# Side-chain replacements in a minibinder against a mannose-6-phosphate isomerase domain protein

Target sequence: MDEKTLNQETASFVERPWGNYFKLFQEPGVWVKRVQVKPGARLSLQKHLRRSEKWIIVAGQGIAVIGKKEIPVEPGMVIDVPLETVHRIGNTGKANLVFIEVACGDYLSENDIIRLQDDFERKSP

Starting binder sequence: SDFERIVRAIAAAIRFLRSLPPSYDKKQVIQELIAALRRIGEQDPELGPEVQELIDILEELLAQQ

Predicted structure:
């Protein structure tokens, strides 16, 4: 067996302009990801039609946008992202922002992302 | 509850981590999952025993890293 880390390029590891995520578990109706956001980066402002999410913040600092609220985030917080709710999380610190994402829904796909604003000008997943 | 489904999803993720070869460096994700579980247990105390059982498993796995 080859030595591997969870941040190596594999089928479970996905690199994004803002950082990366690793799929820890996926089955119909639920997934679990470890998400890492680089200092100064943020995800697109987006919503999902077919899934809700919970974000368990485990390292770093940032700001979450959930609907019309801006919530400073730090380790120990759990953030709810209901269905069809506009959201974004960004890293305002100097260290990586890390959270565990648990998603639940009837269609778990990156194709369920509707981007409203994107620092990296991506049109779709 | 919503937390109950999340704890079950994390339990499945732990089983996946345990199935990986010993050559994988799992320390950081194990520590992160322990932290996440503690926060969940604080927010839904009815899940406390299940959360603690998973933390115990993760701490044992961490000691083997």
């Amino acid at each position: 067996m080859d030595e591997k880390t969870l941040n190596q390029e594999t089928a479970s590891f996905v690199e994004r302009p803002w950082g990366n995520y690793f799929k820890l578990f996926q089955e119909p109706g639920v997934w679990v990801k470890r998400v890492q956001v680089k200092p100064g980066a943020r995800l697109s402002l987006q919503k999902h039609l077919r899934r809700s999410e919970k974000w368990i913040i485990v390292a770093g600092q940032g700001i979450a946008v959930i609907g019309k609220k801006e919530i400073p985030v730090e380790p120990g917080m759990v953030i709810d992202v209901p269905l069809e709710t506009v959201h974004r999380i960004g890293n305002t610190g100097k260290a990586n922002l890390v959270f565990i994402e648990v998603a639940c829904g009837d269609y778990l796909s990156e194709n369920d992302i509707i981007r409203l604003q994107d620092d990296f000008e991506r049109k779709s997943p | 509850s919503d937390f109950e489904r999340i704890v079950r999803a994390i339990a499945a993720a732990i089983r996946f981590l345990r199935s990986l070869p010993p050559s994988y460096d799992k320390k950081q994700v194990i520590q992160e999952l322990i932290a996440a579980l503690r926060r969940i247990g604080e927010q839904d105390p009815e899940l406390g025993p299940e959360v603690q059982e998973l933390i115990d498993i993760l701490e044992e796995l961490l000691a083997q890293q």

The target was a mannose-6-phosphate isomerase type II C-terminal domain-containing protein from unclassified Candidatus Omnitrophota, and the sequence may be one domain of it. The site lay mostly on strands, where hydrophobic target residues such as Phe22, Leu24, Val32, Ile56, Ile100 and Val102 sat alongside the positively charged Arg34 and Lys54. The 65-residue minibinder met this surface with helices 1 and 2.

None of these binders was made or assayed, so all structures and binding effects are predictions. Each step made replacements in the baseline, the best binder up to that point, and was compared with it.

## Step 1: binder positions 10 and 33

Replacing isoleucine 10 with glycine and leucine 33 with threonine sent predicted binding sharply downward. Ile10 on helix 1 had grazed target Val32, and Leu33 on helix 2 had rested on target Ile100. The variant could not be placed reliably and was dropped. Both replacements removed hydrophobic bulk and introduced residues less suited to a helix, so the fold may have suffered along with the interface.

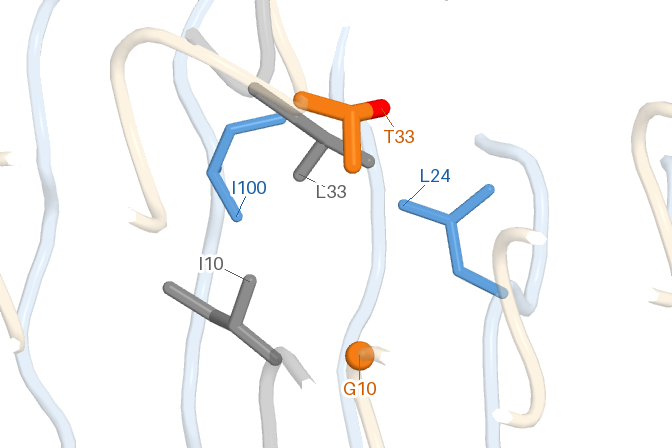
Leucine 33 to threonine and isoleucine 10 to glycine, with old side chains in gray, new ones in orange, and target Leu24 and Ile100 in blue. Only one of the repeated predictions is pictured each time, with dashes for its possible hydrogen bonds; the text counts only contacts that most of the models share.

## Step 2: binder positions 3 and 35

For phenylalanine 3 to leucine with alanine 35 to valine, the computed binding call was about unchanged, and the baseline stayed. On helix 1, Leu3 gave up the ring's contacts with target Lys54 and Val78. On helix 2, Val35 met target Val58 more fully than alanine had, and Val29 reached target Arg34. The losses and gains may have canceled.

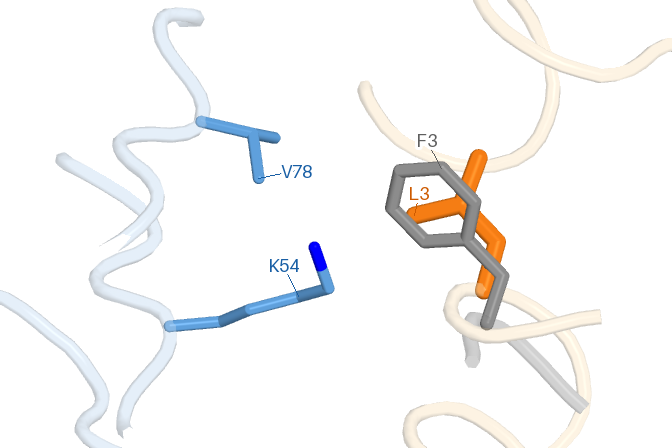
Phenylalanine 3 to leucine, beside target Lys54 and Val78.

## Step 3: binder positions 24 and 43

The variant with tyrosine 24 to aspartate and glutamine 43 to asparagine looked like a worse binder than the baseline in the prediction. Tyr24, in a binder loop, had brushed target Thr5 and Leu6, while Gln43 on helix 2 had leaned on target Val78. Neither shorter side chain held a lasting contact, suggesting insufficient reach, and neither was kept.

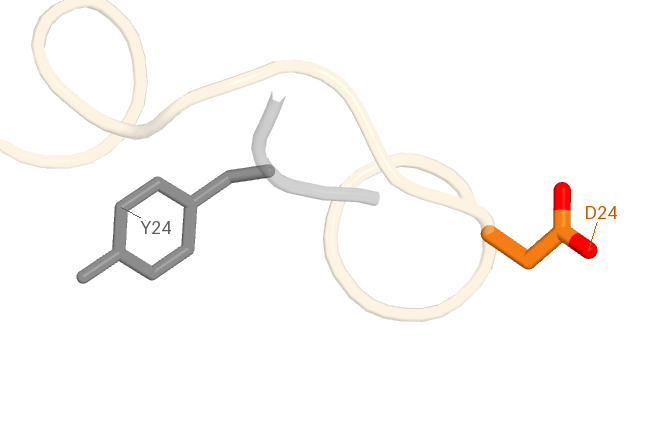
Tyrosine 24 to aspartate, with the old binder laid onto the new pose and no target residue near enough to draw.

## Step 4: binder positions 23 and 32

With serine 23 to leucine and glutamate 32 to glutamine, predicted binding suffered badly. Glu32 on helix 2 had formed a salt bridge with target Arg34 and touched target Val58, whereas the binder's loop residue Ser23 had no stable contact. No dependable pose emerged, and the pair was discarded. Neutral glutamine could not supply the salt bridge, a plausible cause, although Leu23 may have contributed.

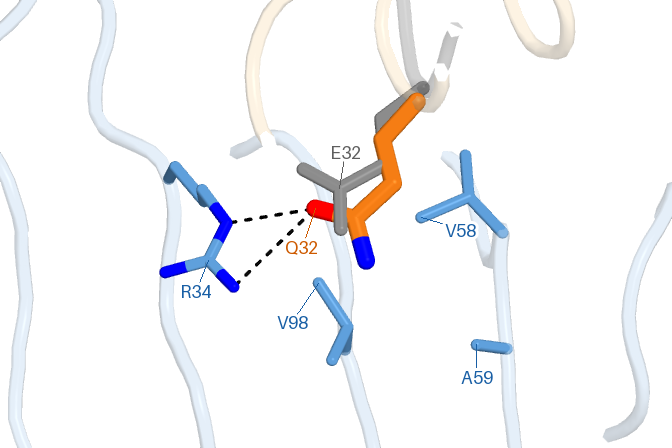
Glutamate 32 to glutamine, among target Arg34, Val58, Ala59 and Val98.

## Step 5: binder positions 9 and 36

Alanine 9 to valine and alanine 36 to valine moved modeled binding steeply downward and were not retained. Ala9 on helix 1 had lightly touched target Phe25, Val30, Val32 and Val102; valine pressed against Val30 and Val32. Position 36 on helix 2 still met target Ile56, but binder Ala13 lost target Leu24. The branched side chains may have propped the helices away from the strands.

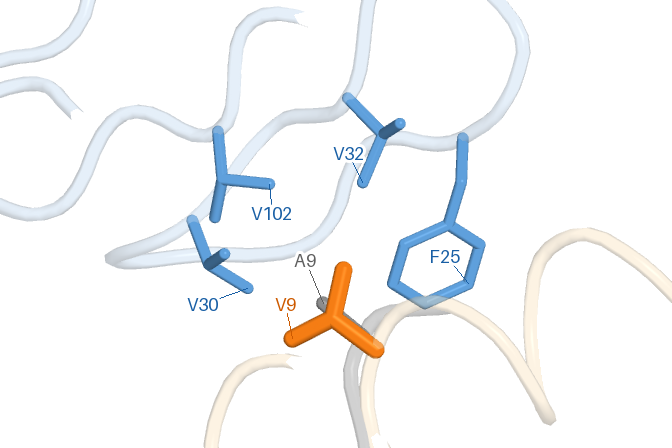
Alanine 9 to valine, facing target Phe25, Val30, Val32 and Val102.

## Step 6: binder positions 6 and 56

For isoleucine 6 to valine with aspartate 56 to arginine, the call was a large improvement in predicted binding, and both entered the baseline. Val6 on helix 1 kept isoleucine's contacts with target Lys54 and Val102, and binder Tyr24 settled onto target Thr5. Position 56 on helix 3 had no consistent target contact before or after. A smaller residue may have seated helix 1 better, or the charge reversal may have acted indirectly; the contacts did not explain so large a gain.

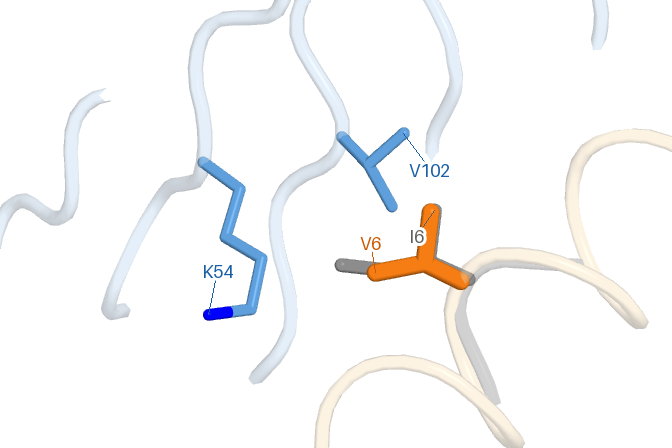
Isoleucine 6 to valine, next to target Lys54 and Val102.

## Step 7: binder positions 5 and 28

The variant with arginine 5 to glutamine and glutamine 28 to lysine was modeled as a worse binder than the baseline and set aside. Gln5 on helix 1 still lay against target Cys104. On helix 2, Gln28 had only skimmed target Arg34, and lysine put a positive charge close to it, probably causing repulsion. Binder Tyr24 also slipped off target Thr5.

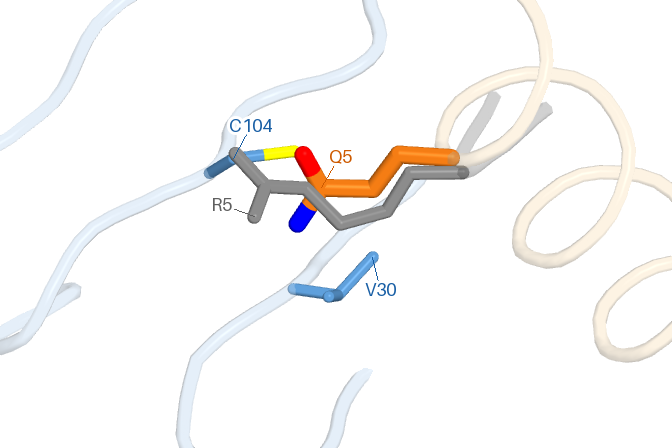
Arginine 5 to glutamine, near target Val30 and Cys104.

## Step 8: binder positions 10 and 12

With isoleucine 10 to leucine and alanine 12 to glycine, predicted binding improved, and both helix 1 replacements were carried forward. Leu10 sat against target Val32, which isoleucine had only grazed, while Gly12 retained little of alanine's contact with target Phe25. Binder Val29 and Ile40 picked up target Leu6 and Ile56, respectively. Leucine's different branching, the room left by glycine, or both may have allowed a closer fit.

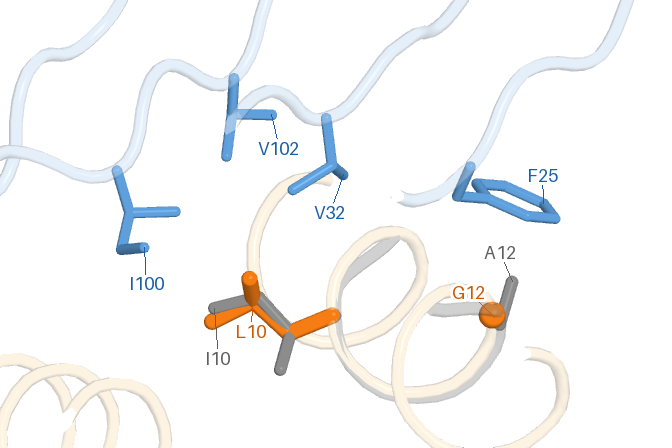
Isoleucine 10 to leucine and alanine 12 to glycine, with target Phe25, Val32, Ile100 and Val102.

## Step 9: binder positions 25 and 29

After aspartate 25 to glutamate and valine 29 to arginine, the direction of computed binding was downward, so the baseline held. In the binder loop, Glu25 avoided aspartate's close approach to the like-charged target Glu3. On helix 2, however, Arg29 traded valine's hydrophobic contacts with target Leu6 and Leu24 for Phe22 and Arg34. Lost packing and adjacent positive charges likely outweighed any relief.

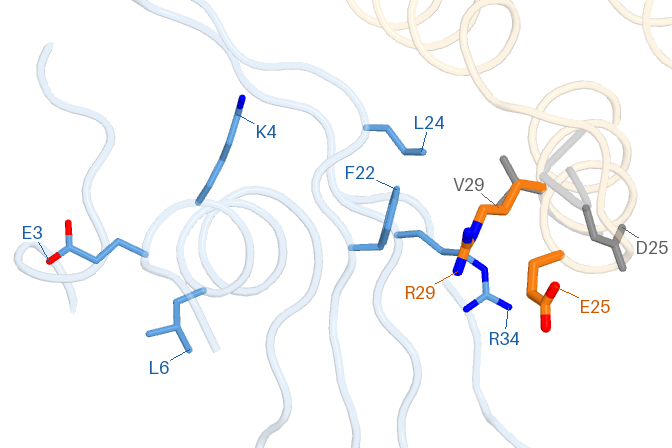
Valine 29 to arginine and aspartate 25 to glutamate, with target Glu3, Leu6, Phe22, Leu24 and Arg34.

## Step 10: binder positions 36 and 40

For alanine 36 to aspartate with isoleucine 40 to phenylalanine, the prediction was greatly weakened binding. Both original helix 2 residues had rested on target Ile56. The variant had no trustworthy pose and was rejected. Burying a charge against that hydrophobic residue would be costly, and a rigid ring could have crowded the same spot.

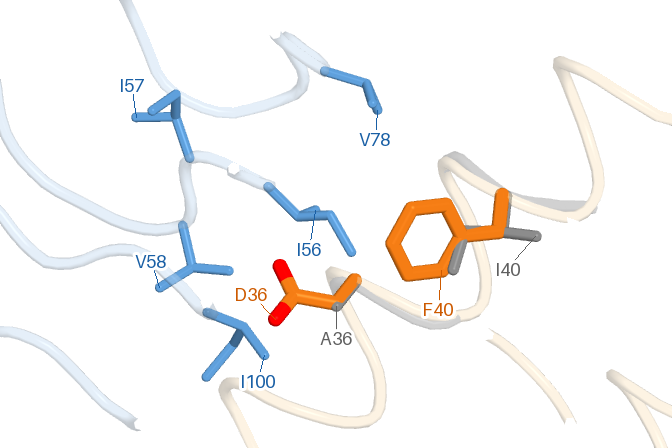
Alanine 36 to aspartate and isoleucine 40 to phenylalanine, laid onto the earlier design's pose near target Ile56, Val58, Val78 and Ile100.

## Step 11: binder positions 9 and 12

The variant with alanine 9 to proline and glycine 12 to leucine looked like a far worse binder in the model and was dropped. Pro9 engaged target Val30 and Val102, and Leu12 engaged target Phe25. Earlier in helix 1, however, Phe3, Arg5 and Val6 lost target Lys54, Cys104 and Val102, respectively. Proline, lacking a backbone amide hydrogen, may have distorted the helix, and leucine's bulk may have lifted it.

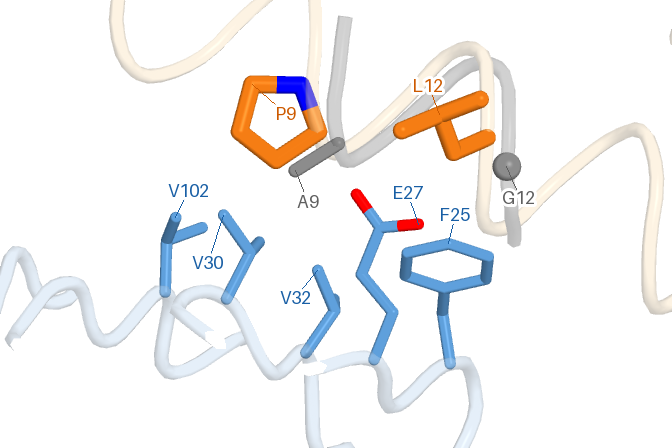
Alanine 9 to proline and glycine 12 to leucine, opposite target Phe25, Val30, Val32 and Val102.

## Step 12: binder positions 12 and 17

With glycine 12 to aspartate and leucine 17 to asparagine, computed binding suffered heavily, and neither was kept. On helix 1, Asp12 lay against target Phe25, while Asn17, like leucine, made only glancing contacts. The binder shifted: its Ala13 and Ile40 gained target Phe25 and Val78, but its Phe16 left target Phe22 and Leu24. Polar groups probably suited this hydrophobic patch poorly.

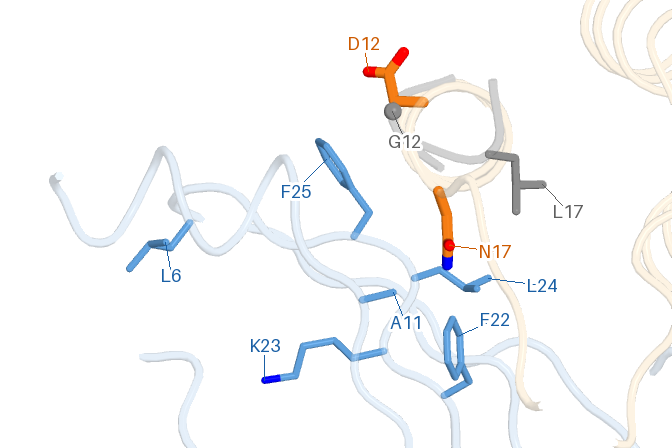
Leucine 17 to asparagine and glycine 12 to aspartate, with target Leu6, Phe22, Lys23, Leu24 and Phe25.

## Step 13: binder positions 15 and 25

Arginine 15 to histidine and aspartate 25 to serine took predicted binding downward, leaving the baseline in place. His15 on helix 1 lost arginine's faint contact with target Phe25. In the loop, Ser25 removed the negative charge near target Glu3 and met target Met1. Binder Tyr24 and Val29 came away from target Thr5 and Leu6, which may have cost more than the charge removal saved.

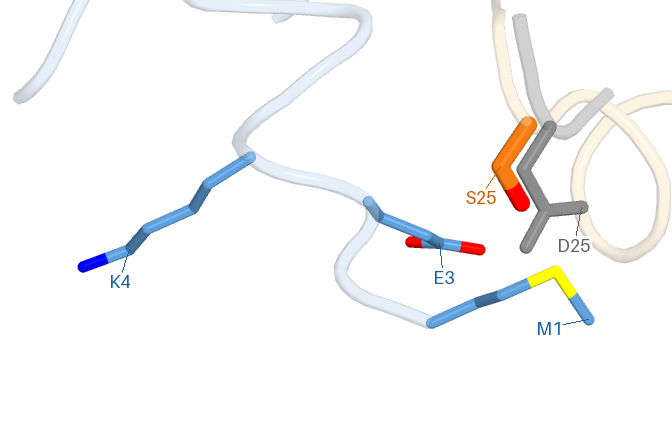
Aspartate 25 to serine, beside target Met1, Glu3 and Lys4.

## Step 14: binder positions 24 and 32

For tyrosine 24 to phenylalanine with glutamate 32 to aspartate, the modeled binding call was roughly unchanged, and the pair was not adopted. The binder's loop ring moved from target Thr5, Glu9 and Thr10 to target Phe22. Asp32 kept the salt bridge to target Arg34 and the contact with Val58, suggesting that charge mattered more than length. Elsewhere on helix 2, Ala35 and Ala36 gained target Val58 and Ile100, while Val29 lost target Leu6.

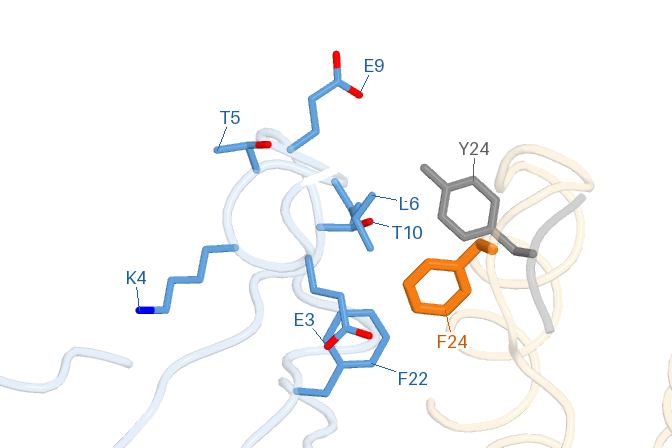
Tyrosine 24 to phenylalanine, among target Thr5, Leu6, Glu9, Thr10 and Phe22.

## Step 15: binder positions 26 and 40

The variant with lysine 26 to leucine and isoleucine 40 to tryptophan was predicted to be a much worse binder and was discarded. On helix 2, Leu26 lost lysine's light touch on target Leu6, and Trp40 extended across target Ile56 to Val78. The pose moved, and binder Phe3 lost target Lys54 and Val78, possibly displaced by the large indole ring.

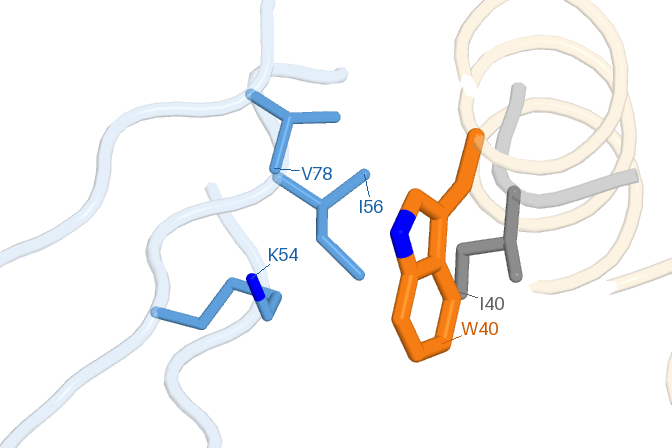
Isoleucine 40 to tryptophan, with target Lys54, Ile56 and Val78.

## Step 16: binder positions 13 and 16

With alanine 13 to phenylalanine and phenylalanine 16 to leucine, expected binding suffered severely, and the baseline stood. On helix 1, Ala13 had fitted against target Leu24 and Val32, and Phe16 had covered target Phe22 and Leu24. No convincing placement remained. A ring may have been too large at position 13, while leucine offered less surface at position 16.

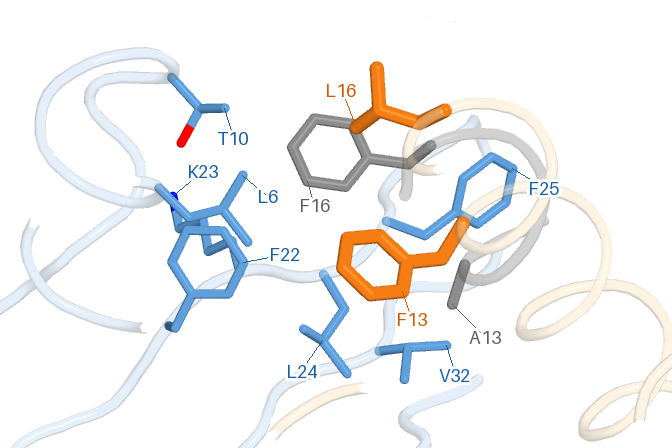
Alanine 13 to phenylalanine and phenylalanine 16 to leucine, near target Phe22, Leu24, Phe25 and Val32.

## Step 17: binder positions 9 and 32

Alanine 9 to leucine and glutamate 32 to lysine drove computed binding far downward. The variant lacked a reliable pose and was rejected. Leucine plausibly overfilled the space between helix 1 and target Val30, Val32 and Val102, while lysine would have turned the helix 2 attraction to target Arg34 into repulsion. Either could have been enough.

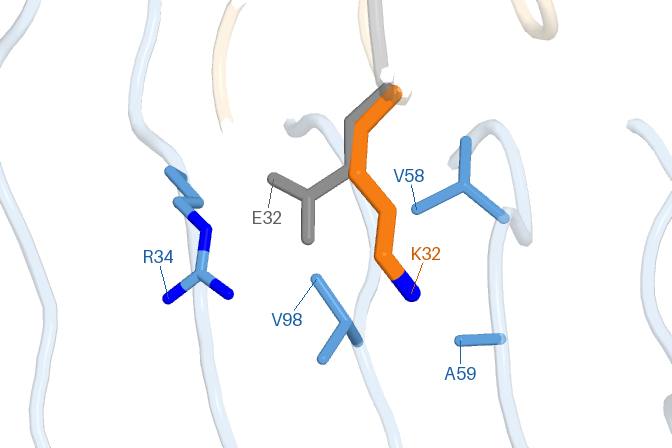
Glutamate 32 to lysine, laid onto the earlier design's pose beside target Arg34, Val58, Ala59 and Val98.

## Step 18: binder positions 3 and 9

For phenylalanine 3 to methionine with alanine 9 to valine, the call was much weaker predicted binding, and neither was retained. On helix 1, Met3 kept target Val78 but lost Lys54, and Val9 pressed on target Val30 and Val102. Binder Ala13 gained target Phe25 and binder Gln43 hydrogen-bonded to the backbone of target Gly76, but binder Phe16 and Ile40 lost target Phe22 and Ile56. As in step 5, bulk at position 9 may have disturbed packing elsewhere.

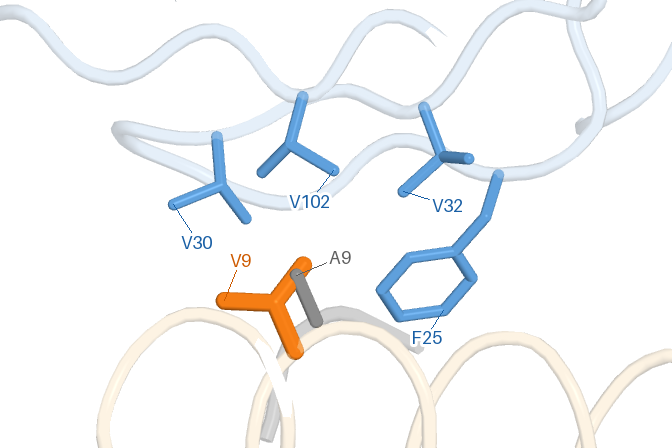
Alanine 9 to valine, among target Phe25, Val30, Val32 and Val102.

## The final design

The best design came from step 8: SDFERVVRALAGAIRFLRSLPPSYDKKQVIQELIAALRRIGEQDPELGPEVQELIRILEELLAQQ

It carried isoleucine 6 to valine, isoleucine 10 to leucine, alanine 12 to glycine and aspartate 56 to arginine. It was predicted to bind far better than the start, with a confidently modeled interface.

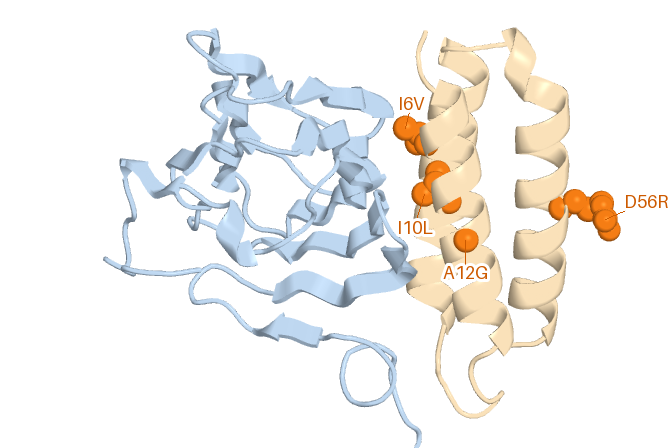
The whole final complex, with the target in pale blue, the binder in pale orange and side chains that differ from the start as orange spheres.

## What the predictions favored

Replacements always came in pairs, so preferences at single positions are inferences. The predictions favored medium-sized aliphatic residues across the strands: binder Val6 on target Lys54 and Val102, Leu10 on target Val32, Val29 on target Leu24 and nearby Leu6, Leu33 on target Ile100, and Ile40 on target Ile56. Binder Phe16 covered target Phe22 and Leu24, and binder Phe3 covered target Lys54 and Val78, although leucine was tolerated at position 3 in one pairing.

Between these, the predictions favored small binder residues: alanine at 9, 13 and 36, and glycine or alanine at 12. They also favored an acid at binder position 32, either glutamate or aspartate, to pair with target Arg34.

The changes to avoid, by the same predictions, were extra bulk at those small positions, aromatic rings at binder position 40, polar residues against the hydrophobic patches, and positive charge near target Arg34 from binder positions 28, 29 or 32.